Researcher: The binder covers a surface of glutathione S-transferase GST-4.5, from Pseudomonadota, where loops and helices present a mix of aromatic and charged side chains. The design is a 64-residue minibinder with two helices.

Target sequence: MYKLYYYPRNASWVPHIFLEEMGVDYELVLVDRKSKAQKSAEYMRLNPAGRIPTLVHKDVVVFESAAICLYLCEQNPQAGLIPDVTDPLRAKFYQWLFYLNASLQPELMLYFYPAEHTTVLNCTAAIAEAQESRITEMFSLLNAELEGKTFLVGDYMTVCDYYLFMLSHWASDFKKPPLSFPSLGPYLCQLAKRQAMINVCEAEGTSLAMYDSAVQKT

Starting binder: MSDELTPEEKQKILEAVVANKIYMLEGQLEDGKENGMSEEEIIKKYKEKLEKAIKRVKKFYDIQ

The predicted pose of the binder on its target:
């Protein structure tokens, strides 16, 4: 039995989608950010970083959304969400997973929390504007990679696809949103139609309405 | 069949974007409290960011 410590629309979203996609038995444990439960002594004993998510499985306690997703893939190889270790695509899978987790996601966090990155608070709007431009270039790179493709890595769903979806969803109100890109936009819309995505969004109270219209009305 | 979004579809999209933005702004509200900002200053900044997001989404989806 997997236990996912989560909060709606948080980085726990990707591990939640993968638990649902794999069809494994899991339990959700709410960590209420509004009451700062992620900073409680109880939660910090599981996750000393004080962040969401955390996965508990048997004696294993693991945090970091990307690490959780890799652990789930290794525990459930029949799900086929990661190229085999001998497949040349495994290198491309790691390349894109770490681009998303270690390059794109940190730029987005700086965009959302610019006050944590300056001692001069009247500069936060300028920092956020610069970050939006940099992040838009990163989405352009991902858009170019997706040209003529259904999935980011190979011809089938991997961890990278729902990870990219989550990060794109966070940027939905950008001046040039991910949905505006000619390859990335339709890619996001097709992922939004997957049953695991629908089920998780219903459970977390997240609307996918923005993805219906972009595909059908452009 | 119309090529344009219906008023109901536009409302659903706007609601989805607003919900997403409110979630992202909750963390910024906590940061403001930790930095000694008054609740009123935090709420004002929050509303300004939300209004900006709404304006951008209305422009992208051609919503009035």
């Amino acid at each position: 039995m997997y236990k996912l410590y989560y909060y709606p629309r948080n980085a726990s979203w990707v591990p939640h989608i993968f638990l649902e996609e794999m069809g494994v038995d899991y339990e959700l444990v709410l960590v209420d950010r509004k009451s700062k439960a992620q900073k409680s002594a109880e939660y910090m004993r599981l996750n000393p970083a004080g962040r969401i998510p955390t996965l508990v499985h048997k004696d294993v306690v693991v945090f970091e959304s990307a690490a959780i997703c890799l652990y789930l893939c290794e525990q459930n190889p029949q799900a086929g969400l990661i190229p085999d270790v001998t497949d040349p695509l495994r290198a491309k899978f790691y390349q894109w997973l770490f681009y998303l987790n270690a390059s794109l996601q940190p730029e987005l966090m700086l965009y959302f929390y610019p006050a944590e990155h300056t001692t001069v608070l009247n500069c936060t709007a300028a920092i956020a504007e610069a970050q939006e431009s940099r992040i838009t270039e990163m989405f352009s790179l991902l858009n170019a990679e997706l040209e003529g493709k259904t999935f980011l890595v190979g011809d089938y769903m991997t961890v990278c696809d729902y990870y990219l979806f989550m990060l794109s969803h966070w940027a939905s109100d950008f001046k040039k949103p991910p949905l505006s890109f000619p390859s990335l936009g339709p890619y996001l819309c097709q992922l939004a139609k997957r049953q695991a995505m629908i089920n998780v969004c219903e459970a977390e109270g997240t609307s996918l309405a923005m993805y219906d219209s972009a595909v059908q009305k452009t | 069949m119309s090529d344009e979004l219906t008023p109901e579809e536009k409302q659903k999209i706007l609601e989805a974007v607003v919900a997403n933005k409110i979630y992202m702004l909750e963390g910024q509200l906590e940061d403001g409290k930790e930095n000694g900002m008054s609740e009123e200053e935090i709420i004002k900044k929050y509303k300004e960011k939300l209004e900006k997001a709404i304006k951008r989404v209305k422009k992208f989806y051609d919503i009035q």

How does it sit on that surface?

Modeller: Its first helix runs past the target's Met210, Tyr7, Arg9 and Tyr113, while its second lies against the target's stretch from Asp173 to Ser180. Every structure here is computed, and every verdict on binding is a prediction from a modelled interface, not a measurement.

Researcher: What does Arg56Asn do in the binder's second helix?

Modeller: It is predicted to strengthen binding. Asparagine gives up arginine's salt bridge to the target's Glu132, but keeps the hydrogen bond to the Asp173 backbone and the contact with Phe174 and Lys175. A short polar side chain may be enough here. Shifts elsewhere could also contribute: the binder's Lys45 gains a hydrogen bond to the target's Thr124, though the binder's Gln28 loses one to the target's Phe112 backbone. This becomes the best design so far.

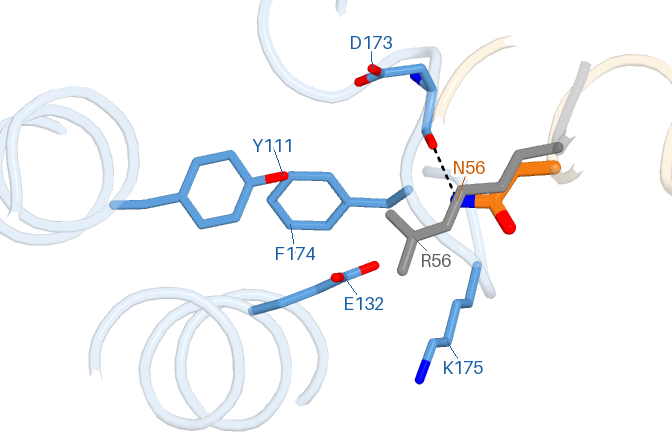
Arg56Asn beside the target's Glu132, Asp173, Phe174 and Lys175, with the old side chain in gray, the new in orange and target residues in blue. The close-ups each come from a single predicted structure, whose polar contacts are dashed; the text goes by what most predictions agree on, which may be fewer bonds.

Researcher: And Lys45Arg, in the same helix?

Modeller: Predicted binding is about the same. Both positive side chains hydrogen-bond to the target's Thr124 and the backbone of Leu121. Arginine also rests against Thr124, to no evident benefit, so lysine stays.

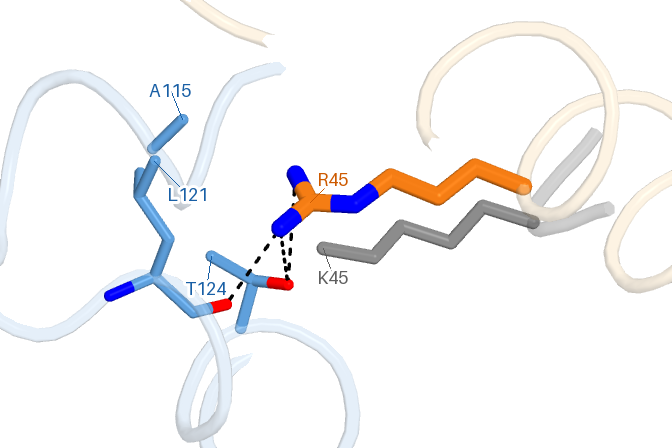
Lys45Arg with the target's Ala115, Leu121 and Thr124.

Researcher: How does Phe60Leu fare?

Modeller: That design is less likely to bind, by the model. The phenylalanine ring in the second helix spans the target's Pro177, Leu179 and Ser180, whereas leucine reaches only Pro177. The binder's Val57 also loses touch with the target's Asp173. Leucine is hydrophobic but probably too small to cover this patch, and Phe60 is retained.

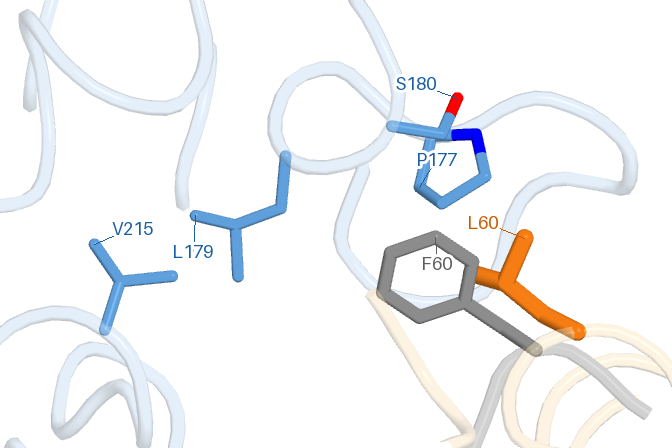
Phe60Leu with the target's Pro177, Leu179 and Ser180.

Researcher: What about Glu30Tyr/Asn56Tyr/Tyr61Phe?

Modeller: It is expected to be a far weaker binder, and the model cannot place it reliably on the target. Beforehand, the binder's Glu30 and Tyr61 only graze the surface, while Asn56 bonds to the target's Asp173 backbone. A bulky ring at 56 might disrupt that fit, but the three mutations cannot be judged separately. None is kept.

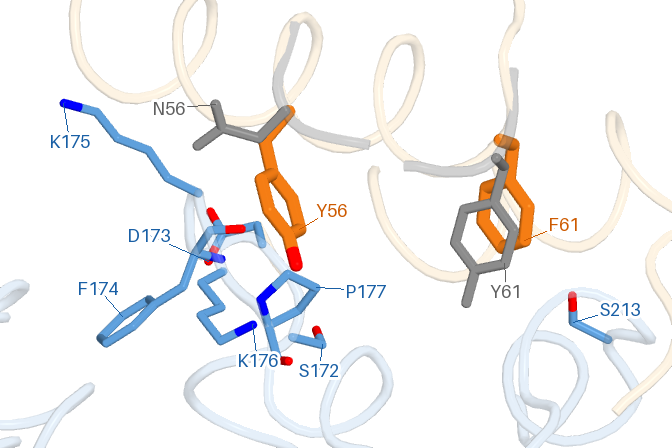
Asn56Tyr/Tyr61Phe, laid onto the earlier design's pose, near the target's Asp173, Phe174, Lys175 and Pro177.

Researcher: What happens with Tyr23Phe in the first helix?

Modeller: The model finds it about as likely to bind as the best design so far. Removing the hydroxyl costs a hydrogen bond to the target's Pro8 backbone, but the ring still lies against Pro8 and Arg9 and now meets Tyr7. The ring seems to matter more than its hydroxyl. Tyrosine stays.

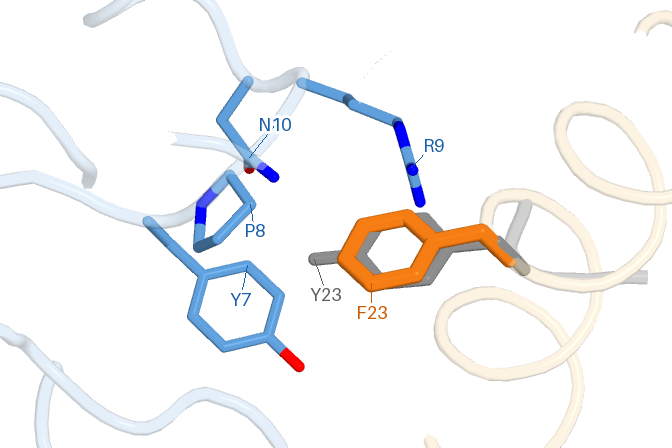
Tyr23Phe with the target's Tyr7, Pro8, Arg9 and Asn10.

Researcher: And Leu5Gln, in the loop at the start of the binder?

Modeller: It leaves predicted binding essentially unchanged. Leucine only brushes the target's Ser213, Ala214 and Val215, and glutamine brushes Ala214. With so little contact, a switch from hydrophobic to polar presumably costs little. It is not adopted.

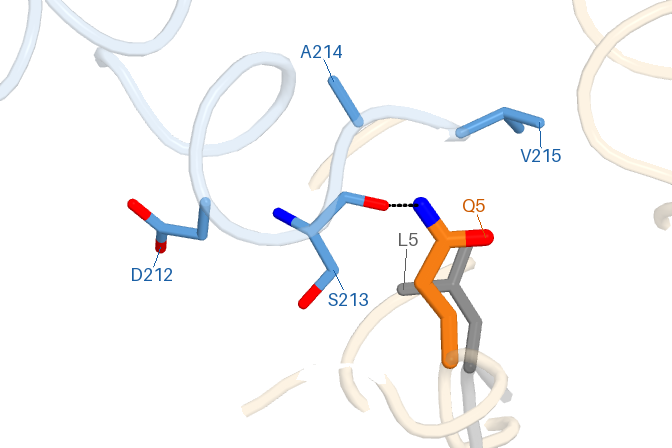
Leu5Gln near the target's Ser213, Ala214 and Val215.

Researcher: What comes of Val17Ile in the first helix?

Modeller: This design is expected to be a stronger binder. Valine touches the target's Met210, and isoleucine holds that contact while extending to Ser172 and Asp173. It has the same branched, hydrophobic character with one more carbon, which plausibly fills spare room between those residues. Ile17 joins Asn56 in the best design so far.

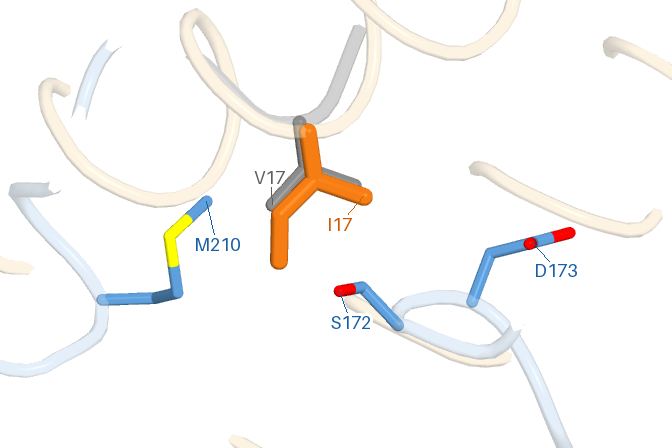
Val17Ile with the target's Ser172, Asp173 and Met210.

Researcher: How about Tyr23Trp/Lys52Gly/Val57Gln?

Modeller: Together they are predicted to weaken binding greatly, and no dependable binding arrangement emerges. They replace the binder's Tyr23 against the target's Tyr7, Pro8 and Arg9, its Lys52 salt bridge to the target's Glu132, and its Val57 against the target's Asp173. Tryptophan may crowd its site, and glycine removes a charge and tends to destabilize helices, but the cause is unresolved. The design is set aside.

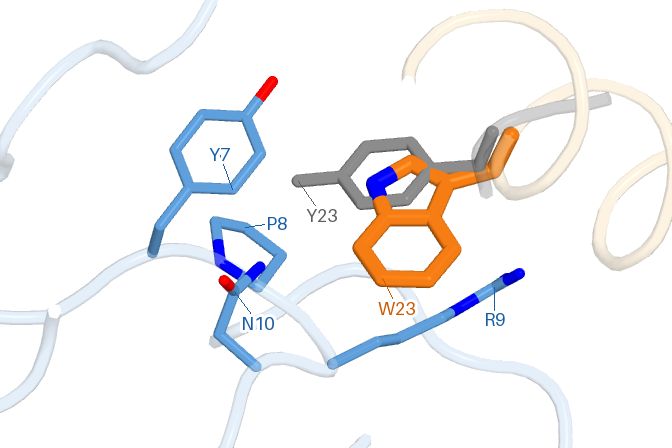
Tyr23Trp with the target's Tyr7, Pro8, Arg9 and Asn10.

Researcher: What does Glu9Gln do, early in the first helix?

Modeller: It is neither more nor less likely to bind, by the model. Neither side chain makes a lasting contact with the target, which may be why removing the charge has no clear effect. The best design so far stands.

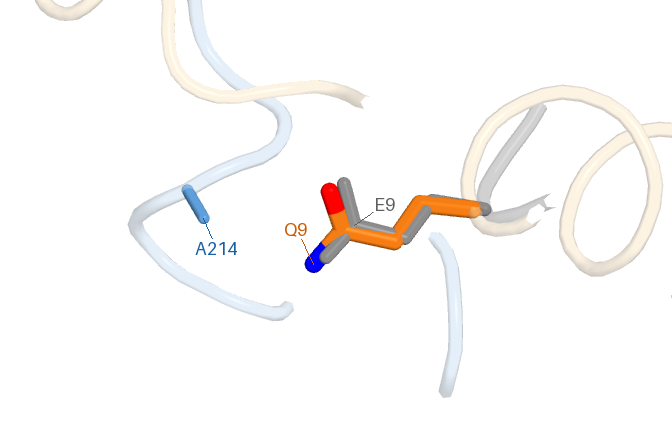
Glu9Gln with the target's Ala214.

Researcher: And Asp31Asn, further along that helix?

Modeller: Predicted binding holds about level. Aspartate hydrogen-bonds to the target's Tyr113 but sits near Glu116, another negative charge. Asparagine removes that repulsion, stays against Tyr113 and moves its hydrogen bond to Glu116. The exchange looks chemically attractive, yet brings no clear gain and is not carried forward.

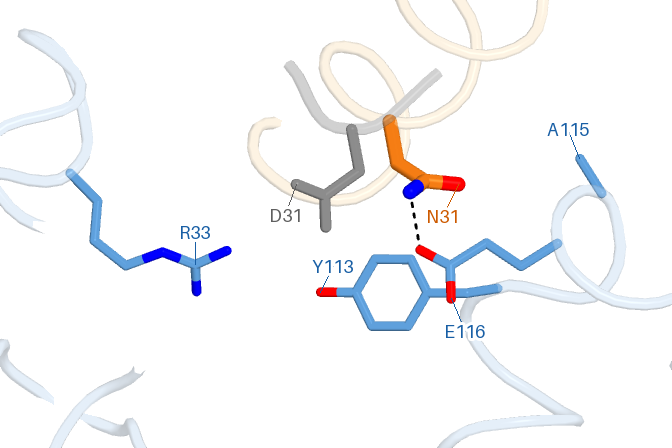
Asp31Asn with the target's Tyr113, Ala115 and Glu116.

Researcher: What about Asp31Glu at the same position?

Modeller: It is expected to bind about as well as the aspartate version. Glutamate still touches the target's Tyr113, without the hydrogen bond, and remains close to Glu116. The two substitutions suggest that neither the charge nor that bond is decisive here. Asp31 remains.

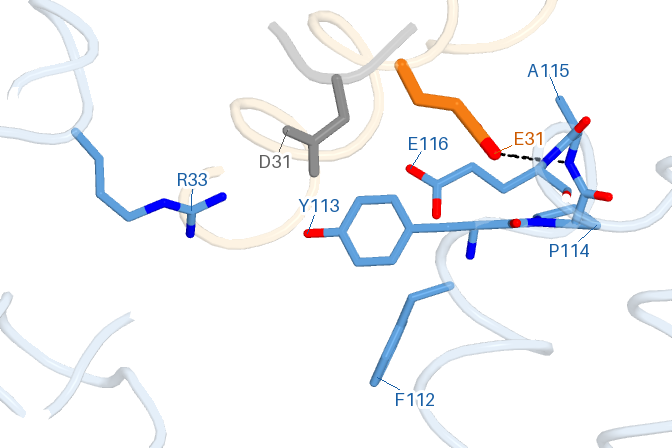
Asp31Glu with the target's Tyr113, Pro114, Ala115 and Glu116.

Researcher: How does Glu9Gln/Gly27Phe/Asn35His turn out, all in the first helix?

Modeller: By the model, it is more likely to bind. Glycine, lacking a side chain, scarcely reaches the target, whereas Phe27 lies against the target's Tyr7, Arg33 and Lys34, whose ring and long side chains suit an aromatic partner. His35 settles against the target's Ala115 and Glu116, where asparagine only skims Glu116. Gln9 still has no steady partner.

Elsewhere, the binder's Asn20 gains a hydrogen bond to the target's Arg9 and the binder's Met37 meets the target's Thr124, while the binder's Tyr23 and Met24 each give up an interaction. Since Glu9Gln alone is neutral, the added coverage at 27 and 35 is the likelier explanation, though neither is isolated. All three enter the best design so far.

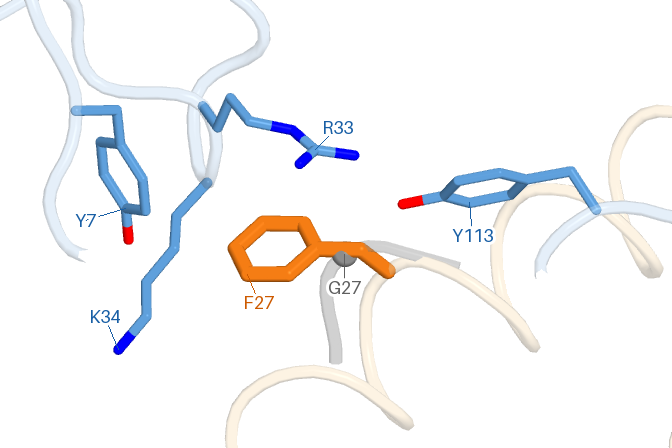
Gly27Phe with the target's Tyr7, Arg33, Lys34 and Tyr113.

Researcher: What is the effect of Asn20Gln?

Modeller: There is no appreciable change in predicted binding. The longer amide, midway along the first helix, swaps a hydrogen bond to the target's Arg9 for bonds to His169, including its backbone. The binder's Glu26 also regains a salt bridge to the target's Lys34. These polar arrangements appear interchangeable, and Asn20 is kept.

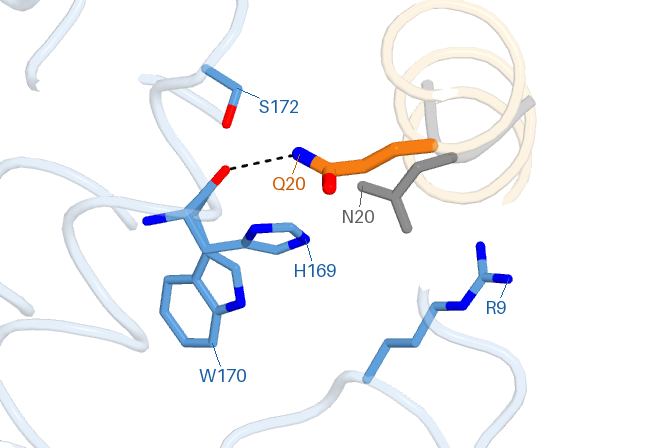
Asn20Gln with the target's Arg9, His169, Trp170 and Ser172.

Researcher: And Lys12Arg?

Modeller: The design is expected to be neither a stronger nor a weaker binder. Both residues are positive, and neither steadily engages the target from this part of the first helix. The binder's Tyr23 recovers its bond to the target's Pro8 backbone, without apparent benefit. Lysine stays.

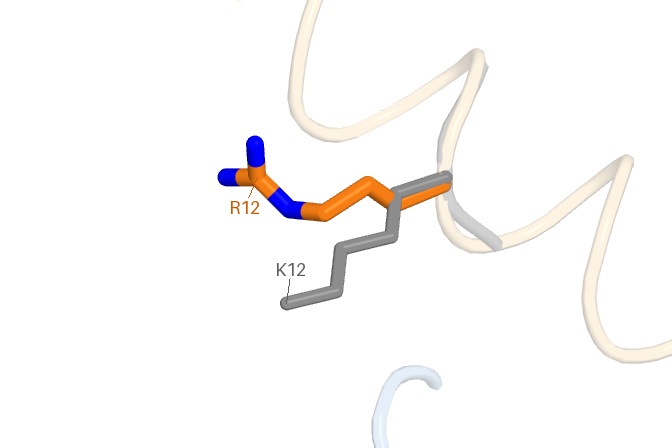
Lys12Arg, with no target residue close enough to be drawn.

Researcher: What does the model make of Phe27His/Lys52Ile/Phe60Tyr?

Modeller: It is far less likely to bind, by the model. The smaller, more polar His27 keeps the target's Tyr7 and Arg33 but loses Lys34. Ile52 cannot form lysine's salt bridge with the target's Glu132. Tyr60 retains the target's Pro177 and Ser180 but loses Leu179, as leucine does at that position. The losses may add up, although their shares are unknown. None of these mutations is kept.

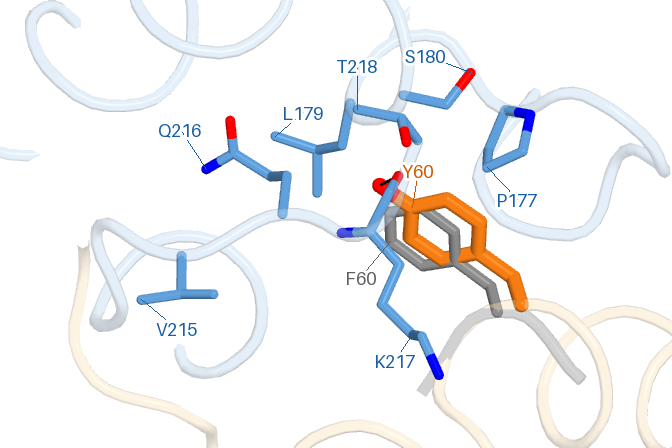
Phe60Tyr with the target's Pro177, Leu179 and Ser180.

Researcher: How about Ala16Thr/Gln28Met/Glu30Asp in the first helix?

Modeller: The combination is predicted to weaken binding. Thr16 gains a hydrogen bond to the target's Ser207, which alanine hardly touches, and position 30 remains at the fringe of the target's Lys36. However, Met28 loses glutamine's contact with the target's Phe112 and Tyr113, and the binder's Phe27 and Met37 slip from the target's Lys34 and Thr124, respectively. Those losses may outweigh the gains, but no single mutation can be blamed. The design is dropped.

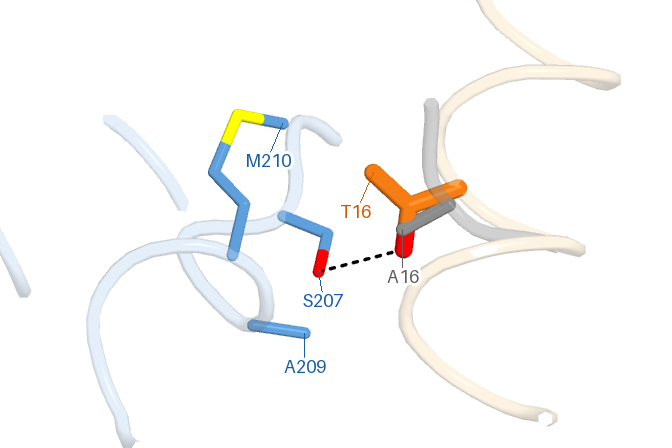
Ala16Thr with the target's Ser207, Ala209 and Met210.

Researcher: And Ile17Asn/Phe27Asn/Ala53His?

Modeller: A much weaker binder is expected, with no trustworthy placement on the target. Small polar amides replace the hydrophobic side chains that meet the target's Met210 and Tyr7, while histidine adds bulk where the binder's Ala53 sits against the target's Asp173. Lost packing and crowding are both plausible, and this design cannot distinguish them. It is not retained.

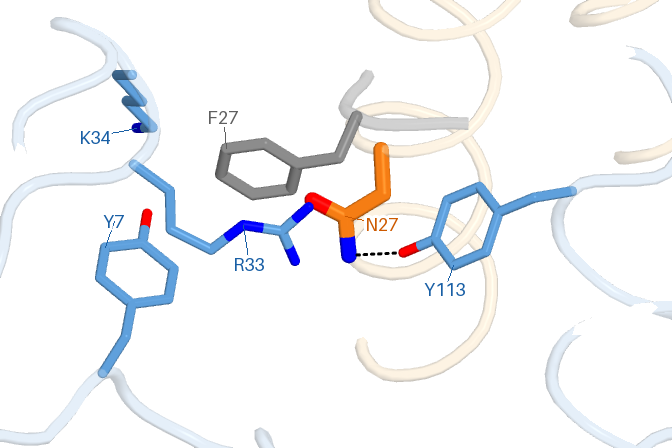
Phe27Asn with the target's Tyr7, Arg33, Lys34 and Tyr113.

Researcher: Which design is best overall?

Modeller: The one carrying Glu9Gln/Val17Ile/Gly27Phe/Asn35His/Arg56Asn. It is predicted to bind far more strongly than the starting design, and its interface is modelled with confidence.

Final binder: MSDELTPEQKQKILEAIVANKIYMLEFQLEDGKEHGMSEEEIIKKYKEKLEKAIKNVKKFYDIQ

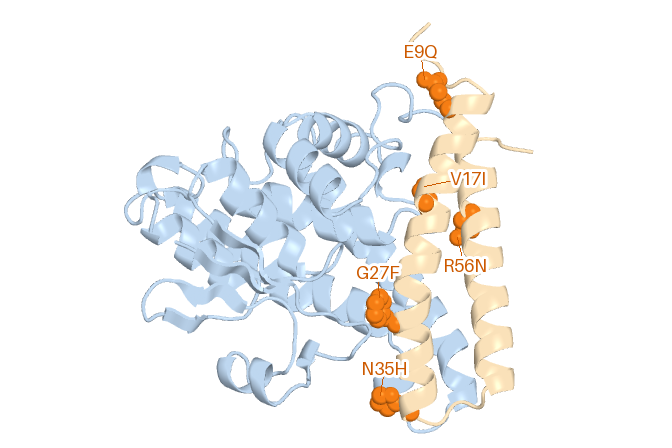
The whole final complex, with the target in pale blue, the binder in pale orange and side chains that differ from the start as orange spheres.

Researcher: So what does this target want from a binder?

Modeller: The predictions favor well-fitted side chains across both helices. The clearest single-mutation evidence supports isoleucine at 17 between the target's Ser172, Asp173 and Met210, a short amide at 56 bonding to the target's Asp173 backbone, and phenylalanine at 60 over the target's Pro177, Leu179 and Ser180. At 23, either tyrosine or phenylalanine suits the target's Tyr7 and Arg9.

With less certainty, because they change only in groups, the predictions favor phenylalanine at 27 against the target's Tyr7, Arg33 and Lys34, glutamine at 28 by the target's Phe112 and Tyr113, histidine at 35 by the target's Glu116, and lysine at 52 paired with the target's Glu132. Positions 5, 9, 12, 20, 31 and 45 tolerate the substitutions tried, and an extra hydrogen bond does not reliably improve predicted binding.

The predictions argue against shrinking Phe60 to leucine, and against combinations that make 17 and 27 polar, remove the charge at 52, or put large rings at 53 or 56, beside the target's Asp173.